The site on this putative lipoprotein from Vibrio poses a problem of mixed chemistry. Its loops and strands set a few hydrophobic side chains among histidines, hydroxyl groups and charges of both signs, so a binder has to cover the greasy patches without stranding the polar groups beside them.

The target sequence: MSNLHTGESIETRYFNGKNYVRSELKRLNYLCRDFRRDEVHAMDKVLFDQLCQIQQLLGTQAEVHIVSGYRSPATNKQLRKKSKGVAKKSYHMSGQAIDFRLDGVSLKKIREAAISLQVGGVGYYPKSQFIHIDTGPVRQWVGA

The starting design, a helical minibinder of 65 residues: LNYDLSPESRKEAEKFFKKNPELLEEIEKFKSDKELLKFLRKYAKTLKERPALADLYFAIQRARN

Predicted starting complex, target first:
Amino acid sequence: MSNLHTGESIETRYFNGKNYVRSELKRLNYLCRDFRRDEVHAMDKVLFDQLCQIQQLLGTQAEVHIVSGYRSPATNKQLRKKSKGVAKKSYHMSGQAIDFRLDGVSLKKIREAAISLQVGGVGYYPKSQFIHIDTGPVRQWVGA
Amino acid sequence: LNYDLSPESRKEAEKFFKKNPELLEEIEKFKSDKELLKFLRKYAKTLKERPALADLYFAIQRARN
């Protein structure tokens, strides 16, 4: 799993088949931090479960490339000034959303797999080249 | 730089390529995220530089599409 804005990568087993591993979840939280402000927030571990389930459905071990993880309130406000499409209270602000892609996998396939899980919101961003997943209400949309 | 960048990203990217003018042609040719990741790890030494260079890479990809 790699962060495209920081160039950082980790390989982790945050779930050992019985329990979540807190030290590995902490590594994931750091990888997903607000890179604009260097601020760490606890990520919802269900997001990482969704990523694994998407990989399983697609039969791929393609690396997850994170575009955006946690957004602090200050970062979210700054992004909102530049785009009306940025929500005032984003699931990124509570550590409940990830924008990502899978290396070498089409966005349409990733989107279809994410929608089929029916566990949260799915955003398709074909121009920006990422998929958004969150732990909010089951819903889908198309962005830019 | 003629790409659609935020003022902050433009400022940091221009600063980086002023010091490293030869590297601009490299990043403009990237077609994969792995190339970006290798580039950041090799040449970008600060957390301010890396997000700006990544934003440039994303802008270049958008301009192709």
């Amino acid at each position: 799993m790699s962060n495209l804005h920081t160039g950082e990568s980790i390989e982790t087993r945050y779930f050992n088949g019985k329990n979540y591993v807190r030290s590995e979840l902490k590594r994931l939280n750091y990888l997903c931090r607000d890179f604009r402000r260097d601020e760490v927030h606890a990520m919802d571990k269900v997001l990482f479960d969704q990523l694994c389930q998407i990989q399983q459905l697609l039969g791929t071990q393609a690396e997850v490339h994170i575009v955006s993880g946690y957004r602090s309130p200050a970062t979210n406000k700054q992004l909102r000034k530049k785009s009306k499409g940025v929500a005032k209270k984003s699931y990124h602000m509570s550590g409940q959303a990830i924008d990502f892609r899978l290396d070498g996998v089409s966005l349409k396939k990733i989107r279809e797999a994410a929608i089929s899980l029916q566990v949260g919101g799915v955003g398709y961003y074909p121009k920006s080249q990422f998929i958004h997943i969150d732990t909010g209400p089951v819903r889908q949309w198309v962005g830019a | 730089l003629n790409y659609d960048l935020s003022p902050e990203s433009r400022k940091e990217a221009e600063k980086f390529f002023k010091k490293n003018p030869e590297l601009l042609e490299e990043i403009e040719k990237f077609k994969s995220d792995k190339e970006l990741l290798k580039f950041l790890r090799k040449y970008a030494k600060t957390l301010k530089e890396r997000p700006a260079l990544a934003d440039l890479y994303f802008a270049i990809q958008r301009a192709r599409n």

All structures and binding effects here were predicted by a model, and experiments might tell a different story.

In the starting complex, the binder's third and fourth helices did most of the touching. From helix 3, D33, K34, L37 and R41 met the target's N-terminal segment and its H65, R101 and D103. From helix 4, R50, A54, D55 and F58 gathered around the target's L4-H5-T6 loop, while P51 lay on target F35, Q61 hydrogen-bonded to target R101, and R62 rested on target K127 and S128. Over in helix 1, binder E8 hydrogen-bonded to target Q78.

## Trial 1: L5I

L5I, in the loop at the binder's N terminus, was computed to be unfavorable relative to the starting design. The leucine had no persistent contact with the target, and the variant could not be placed with confidence. Branching closer to the backbone may have disturbed the binder's own packing, but the contacts do not explain the result.

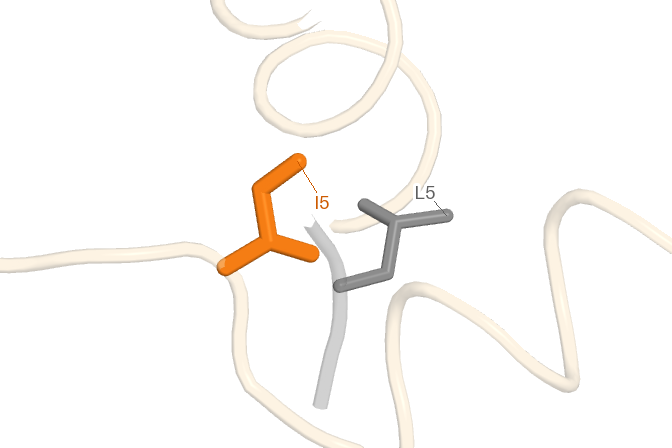
Binder change L5I, overlaid on the earlier pose, with the old side chain gray and the new one orange; target residues, blue in other close-ups, are too distant to appear. Only one of the repeated predictions is pictured each time, with dashes for its possible hydrogen bonds; only those that persist from model to model count as bonds in the text.

## Trial 2: F58R

The prediction for F58R, in helix 4, was unfavorable. The phenylalanine had packed against target L4, H5 and V67, and with arginine there was no reliable binding pose. This largely nonpolar patch probably suited an aromatic ring and offered little compensation for burying a charge, especially with target R101 nearby.

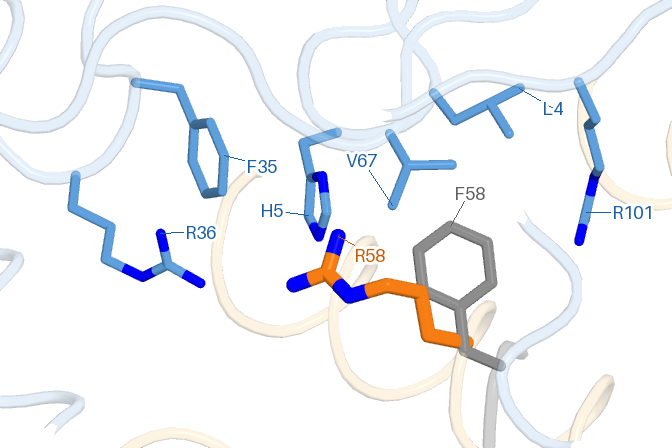
F58R overlaid on the earlier pose, among target L4, H5, V67 and R101.

## Trial 3: R50Q

Also in helix 4, R50Q was computed to be unfavorable. The arginine had lain against target T6 and hydrogen-bonded to its backbone. Glutamine can donate a hydrogen bond too, but it is shorter and neutral and may not have reached as well; the variant's placement was too uncertain to tell.

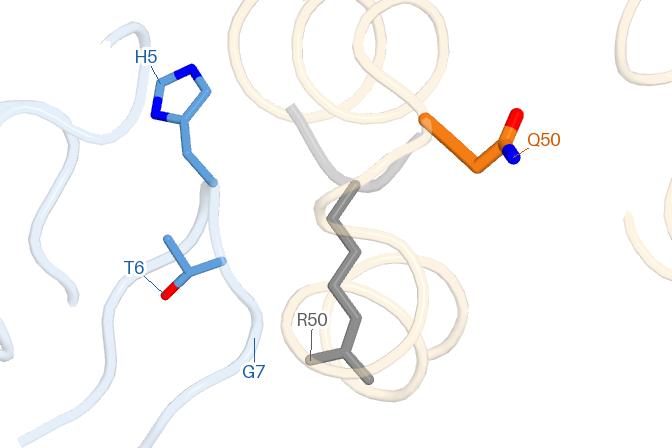
R50Q overlaid on the earlier pose, beside target H5, T6 and G7.

## Trial 4: R41K

R41K, in helix 3, came out about neutral in the calculation and was not kept. The arginine had hydrogen-bonded to target S9 and to the backbone of target G7. Lysine preserves the positive charge and a long, flexible donor, which might have been enough, although no trustworthy pose showed what it actually did.

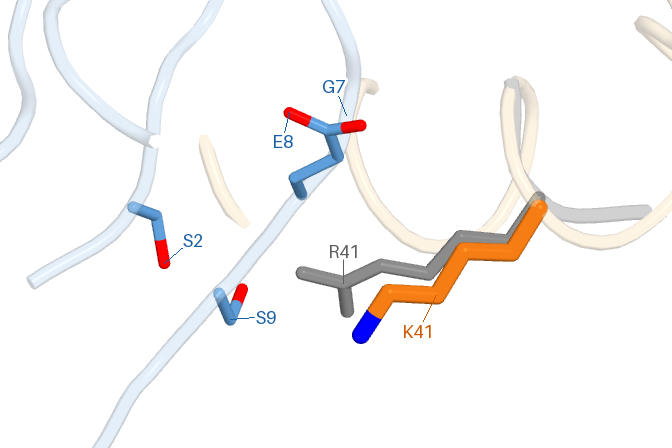
R41K with target S2, G7, E8 and S9.

## Trial 5: D55H

The helix 4 change D55H was computed to be unfavorable. The aspartate had formed a hydrogen bond with target H5, and the variant had no well-defined position on the target. A carboxylate is a good acceptor for a histidine NH, and a bulkier, mostly neutral imidazole was presumably a poor substitute.

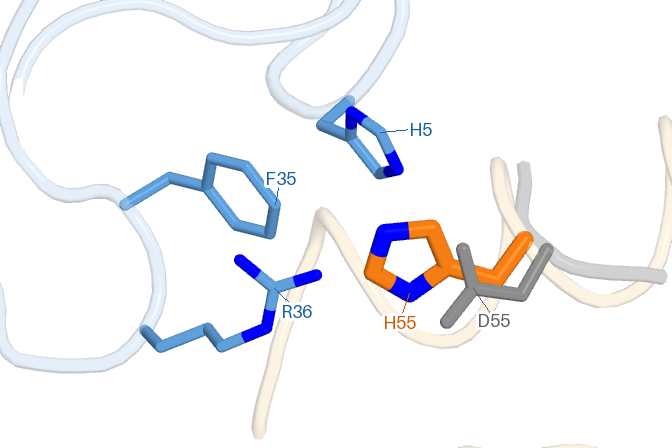
D55H overlaid on the earlier pose, near target H5, F35 and R36.

## Trial 6: K34F

For K34F, in helix 3, the computed effect was unfavorable, leaving the starting sequence as the best design so far. The lysine had made a salt bridge with target D103. The variant's pose was uncertain, but phenylalanine cannot pair with an acid in that way, and the missing charge is a plausible cause.

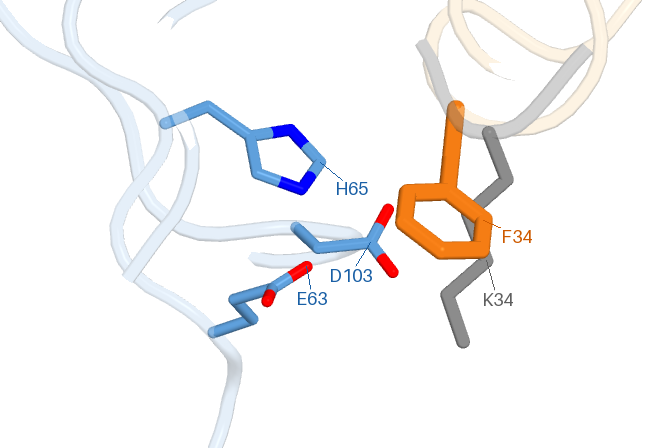
K34F overlaid on the earlier pose, near target E63, H65 and D103.

## Trial 7: P51Y

P51Y, in helix 4, was computed to be favorable and was carried forward. Where the proline had touched only target F35, the tyrosine packed against target H5, F35 and R36 and made a backbone-to-backbone hydrogen bond with H5. Elsewhere, binder L40 settled onto target G7, and binder L47 onto target T6.

Replacing proline restores a backbone NH, and tyrosine adds a broad ring suited to aromatic and arginine neighbors. Either feature could have helped, and this trial did not separate them.

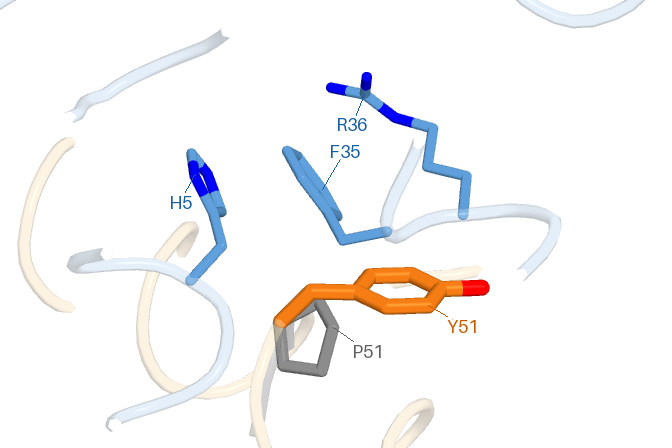
P51Y with target H5, F35 and R36.

## Trial 8: L37S

Made on the P51Y design, L37S in helix 3 was computed to be unfavorable. The leucine had covered target S2, L4 and G7, whereas serine only grazed L4 and G7. The hydrogen bond from binder R41 to target S9 also disappeared, suggesting that the leucine's bulk helped seat this stretch of helix.

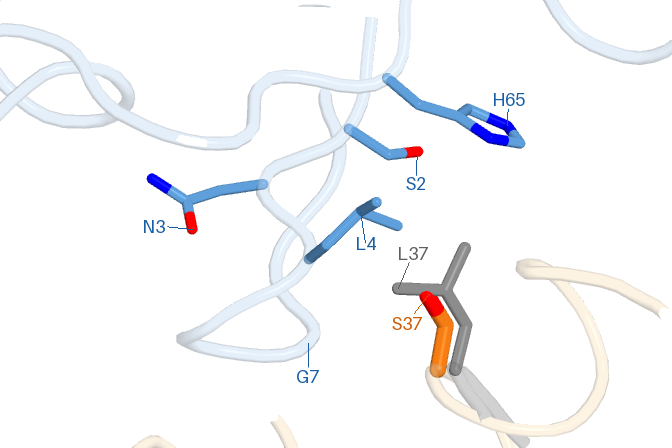
L37S with target S2, N3, L4, G7 and H65.

## Trial 9: L47Y

L47Y, in helix 4, was strongly unfavorable in the prediction. In the best design so far, the leucine fitted against target T6, F35 and D38; with tyrosine, no dependable complex emerged. The space may have been too tight for a long, rigid ring.

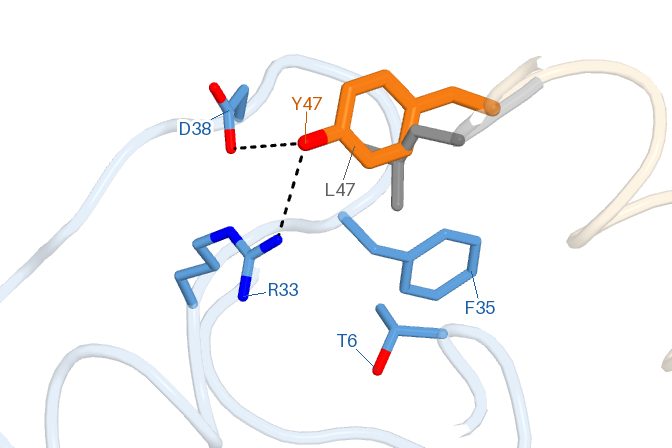
L47Y with target T6, R33, F35 and D38.

## Trial 10: R41Y

Back in helix 3, R41Y was computed to be unfavorable. The arginine's hydrogen bonds to target S9 and the G7 backbone were lost, and tyrosine found no lasting contact in their place. Binder L36 also came off target L4. Since lysine had been tolerated, the position seemed to prefer a flexible, positively charged donor.

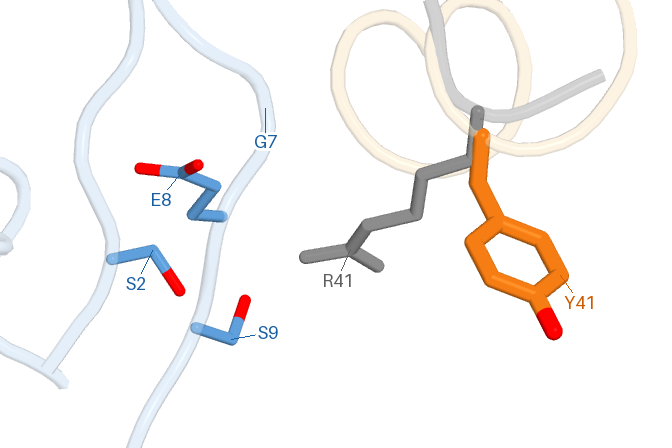
R41Y with target S2, G7, E8 and S9.

## Trial 11: L47F

The calculation made L47F strongly unfavorable. The leucine's packing on target T6, F35 and D38 again gave way to a complex that could not be modelled confidently. Phenylalanine lacks tyrosine's hydroxyl, so the two results together point to the size or flat shape of the ring as the likely difficulty at this helix 4 position.

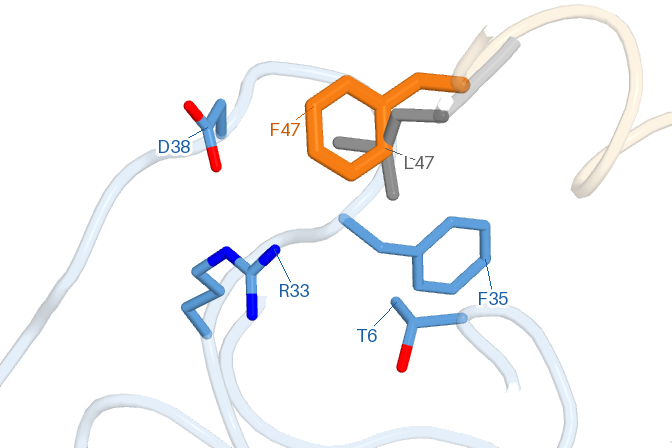
L47F with target T6, R33, F35 and D38.

## Trial 12: Q61E

Q61E, in helix 4, was computed to be favorable, making P51Y/Q61E the best design so far. Although the glutamine had hydrogen-bonded to target R101 at the start, it held no steady contact in the P51Y design. Glutamate formed a salt bridge with R101 and packed against target Q129. The two side chains are nearly the same size, so the gain most likely came from presenting a negative charge to the arginine.

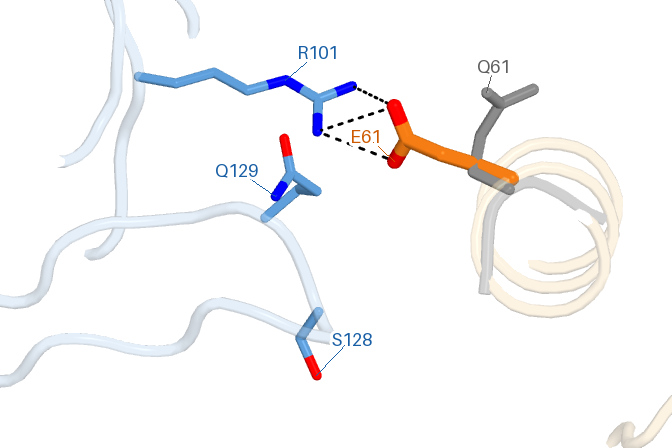
Q61E with target R101, S128 and Q129.

## Trial 13: D33S

On the P51Y/Q61E background, D33S in helix 3 was computed to be highly unfavorable. The aspartate had packed against target L4 and H65, hydrogen-bonded to H65 and formed a salt bridge with target R101. Serine kept the L4 contact and the hydrogen bond but lost the rest.

The neighbors shifted too. Binder K34 merely touched target D103 instead of forming a salt bridge, binder R41 moved its hydrogen bond from target S9 to S2, binder L40 left target G7, and binder L37 picked up target H65. The aspartate's pairing with R101 probably helped hold the whole helix in position.

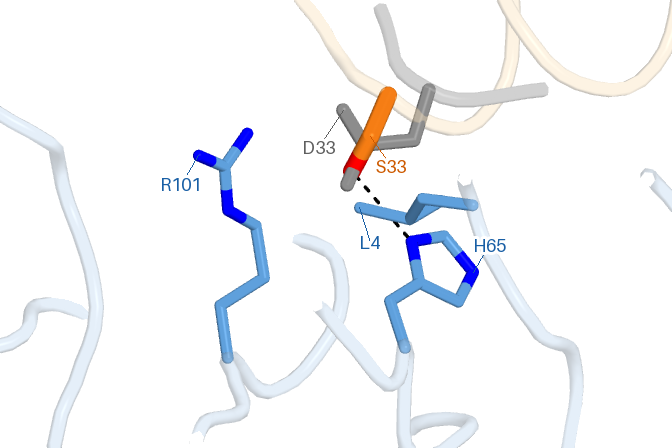
D33S with target L4, H65 and R101.

## Trial 14: R41Y with E61 present

Tried on P51Y/Q61E, R41Y was computed to be strongly unfavorable. As before, tyrosine gave up the hydrogen bonds to target S9 and the G7 backbone and made no stable contact of its own. The direction agreed with the earlier trial, though the contacts do not show why the penalty was larger.

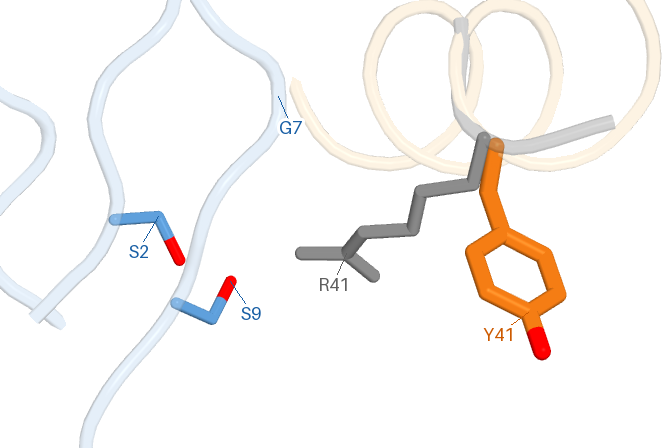
R41Y with target S2, G7 and S9.

## Trial 15: R64K

R64K, at the end of helix 4, made essentially no computed difference and was not retained. Neither side chain engaged the target consistently, which fits a charge-preserving swap outside the interface.

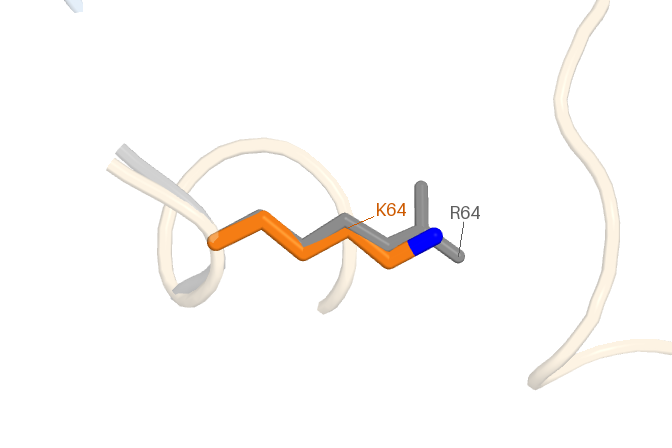
R64K, with no target residue near enough to be drawn.

## Trial 16: F58R with Y51 and E61 present

F58R was computed to be highly unfavorable against the best design so far. The ring had still been resting on target L4, H5 and V67, and the arginine variant again lacked a credible pose. The contacts added elsewhere on helix 4 apparently did not make a charge acceptable in this patch.

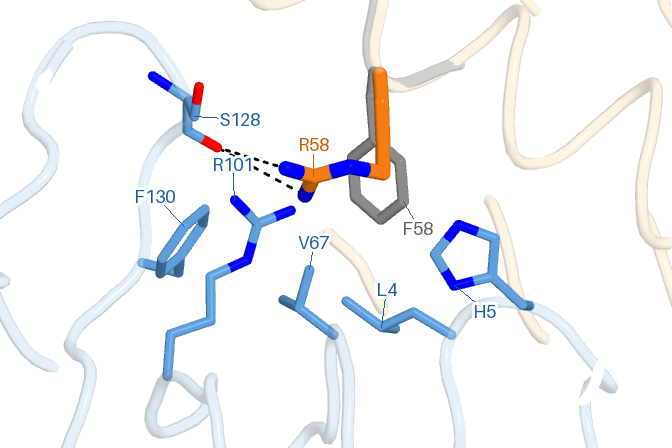
F58R with target L4, H5, V67, R101, S128 and F130.

## Trial 17: N65Q

At the binder's C terminus, just past helix 4, N65Q was computed to be strongly favorable and was kept. The asparagine had only brushed target Q129. Glutamine lay against target K127 and hydrogen-bonded to its backbone. Both carry the same amide, so the extra methylene probably supplied the reach needed to engage that loop.

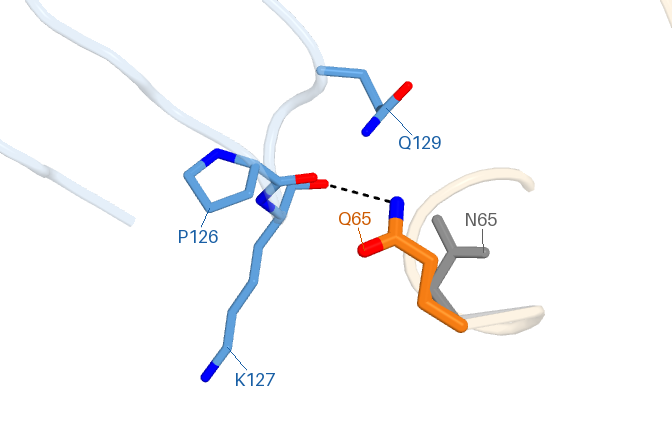
N65Q with target P126, K127 and Q129.

## Trial 18: Q65R

Compared with P51Y/Q61E/N65Q, Q65R was computed to be strongly unfavorable. The glutamine's packing and backbone hydrogen bond at target K127 were exchanged for packing and a hydrogen bond at target Q129. With asparagine shorter and arginine longer, the position seemed to reward a fit to K127 more than length as such. A positive charge near that lysine may have added to the cost.

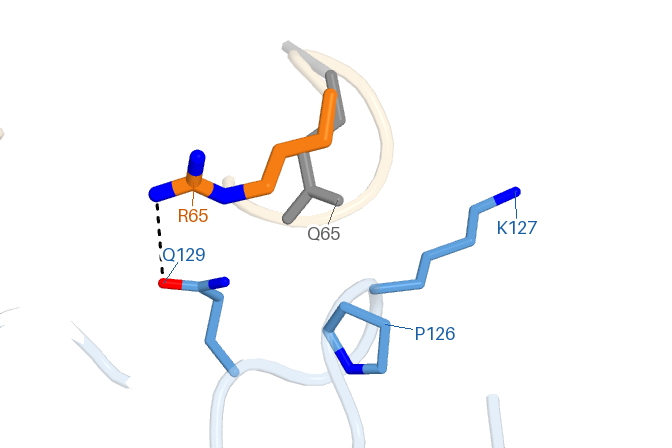
Q65R with target P126, K127 and Q129.

## What the predictions favor

The best design overall was P51Y/Q61E/N65Q, computed to be far more favorable than the start and to have a confidently modelled interface.

Its sequence: LNYDLSPESRKEAEKFFKKNPELLEEIEKFKSDKELLKFLRKYAKTLKERYALADLYFAIERARQ

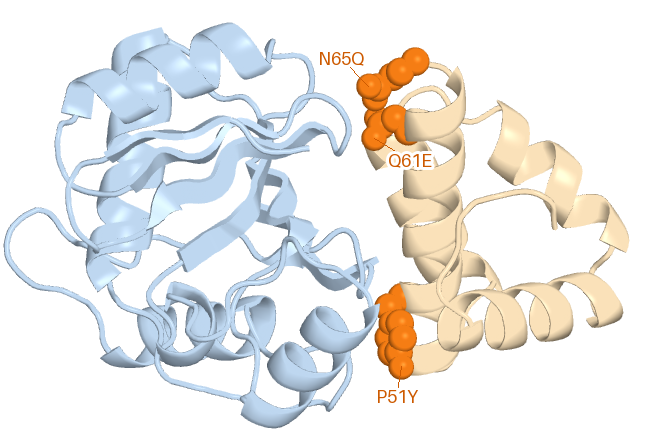
The whole final complex, with the target pale blue, the binder pale orange, and the side chains changed by P51Y/Q61E/N65Q as orange spheres.

The predictions favor a binder that surrounds the target's L4-H5-T6 loop with well-fitted packing residues: leucines at binder positions 37 and 47, tyrosine at 51 and phenylalanine at 58. Around them they favor matched charges, with acids at binder positions 33 and 61 facing target R101 and lysine at 34 facing target D103. Hydrogen bonds of suitable reach complete the interface, from binder D55 to target H5, binder R50 to the target T6 backbone, binder R41 to target G7 and S9, and binder Q65 to the target K127 backbone. Lysine fared about as well as arginine at 41, though its pose was uncertain.

On the binder, the predictions argue against aromatic rings at 34, 41 and 47, arginine at 58 or 65, serine at 33 or 37, glutamine at 50 and histidine at 55. They also disfavor isoleucine at 5, so even a position with no steady target contact should not be assumed free to change.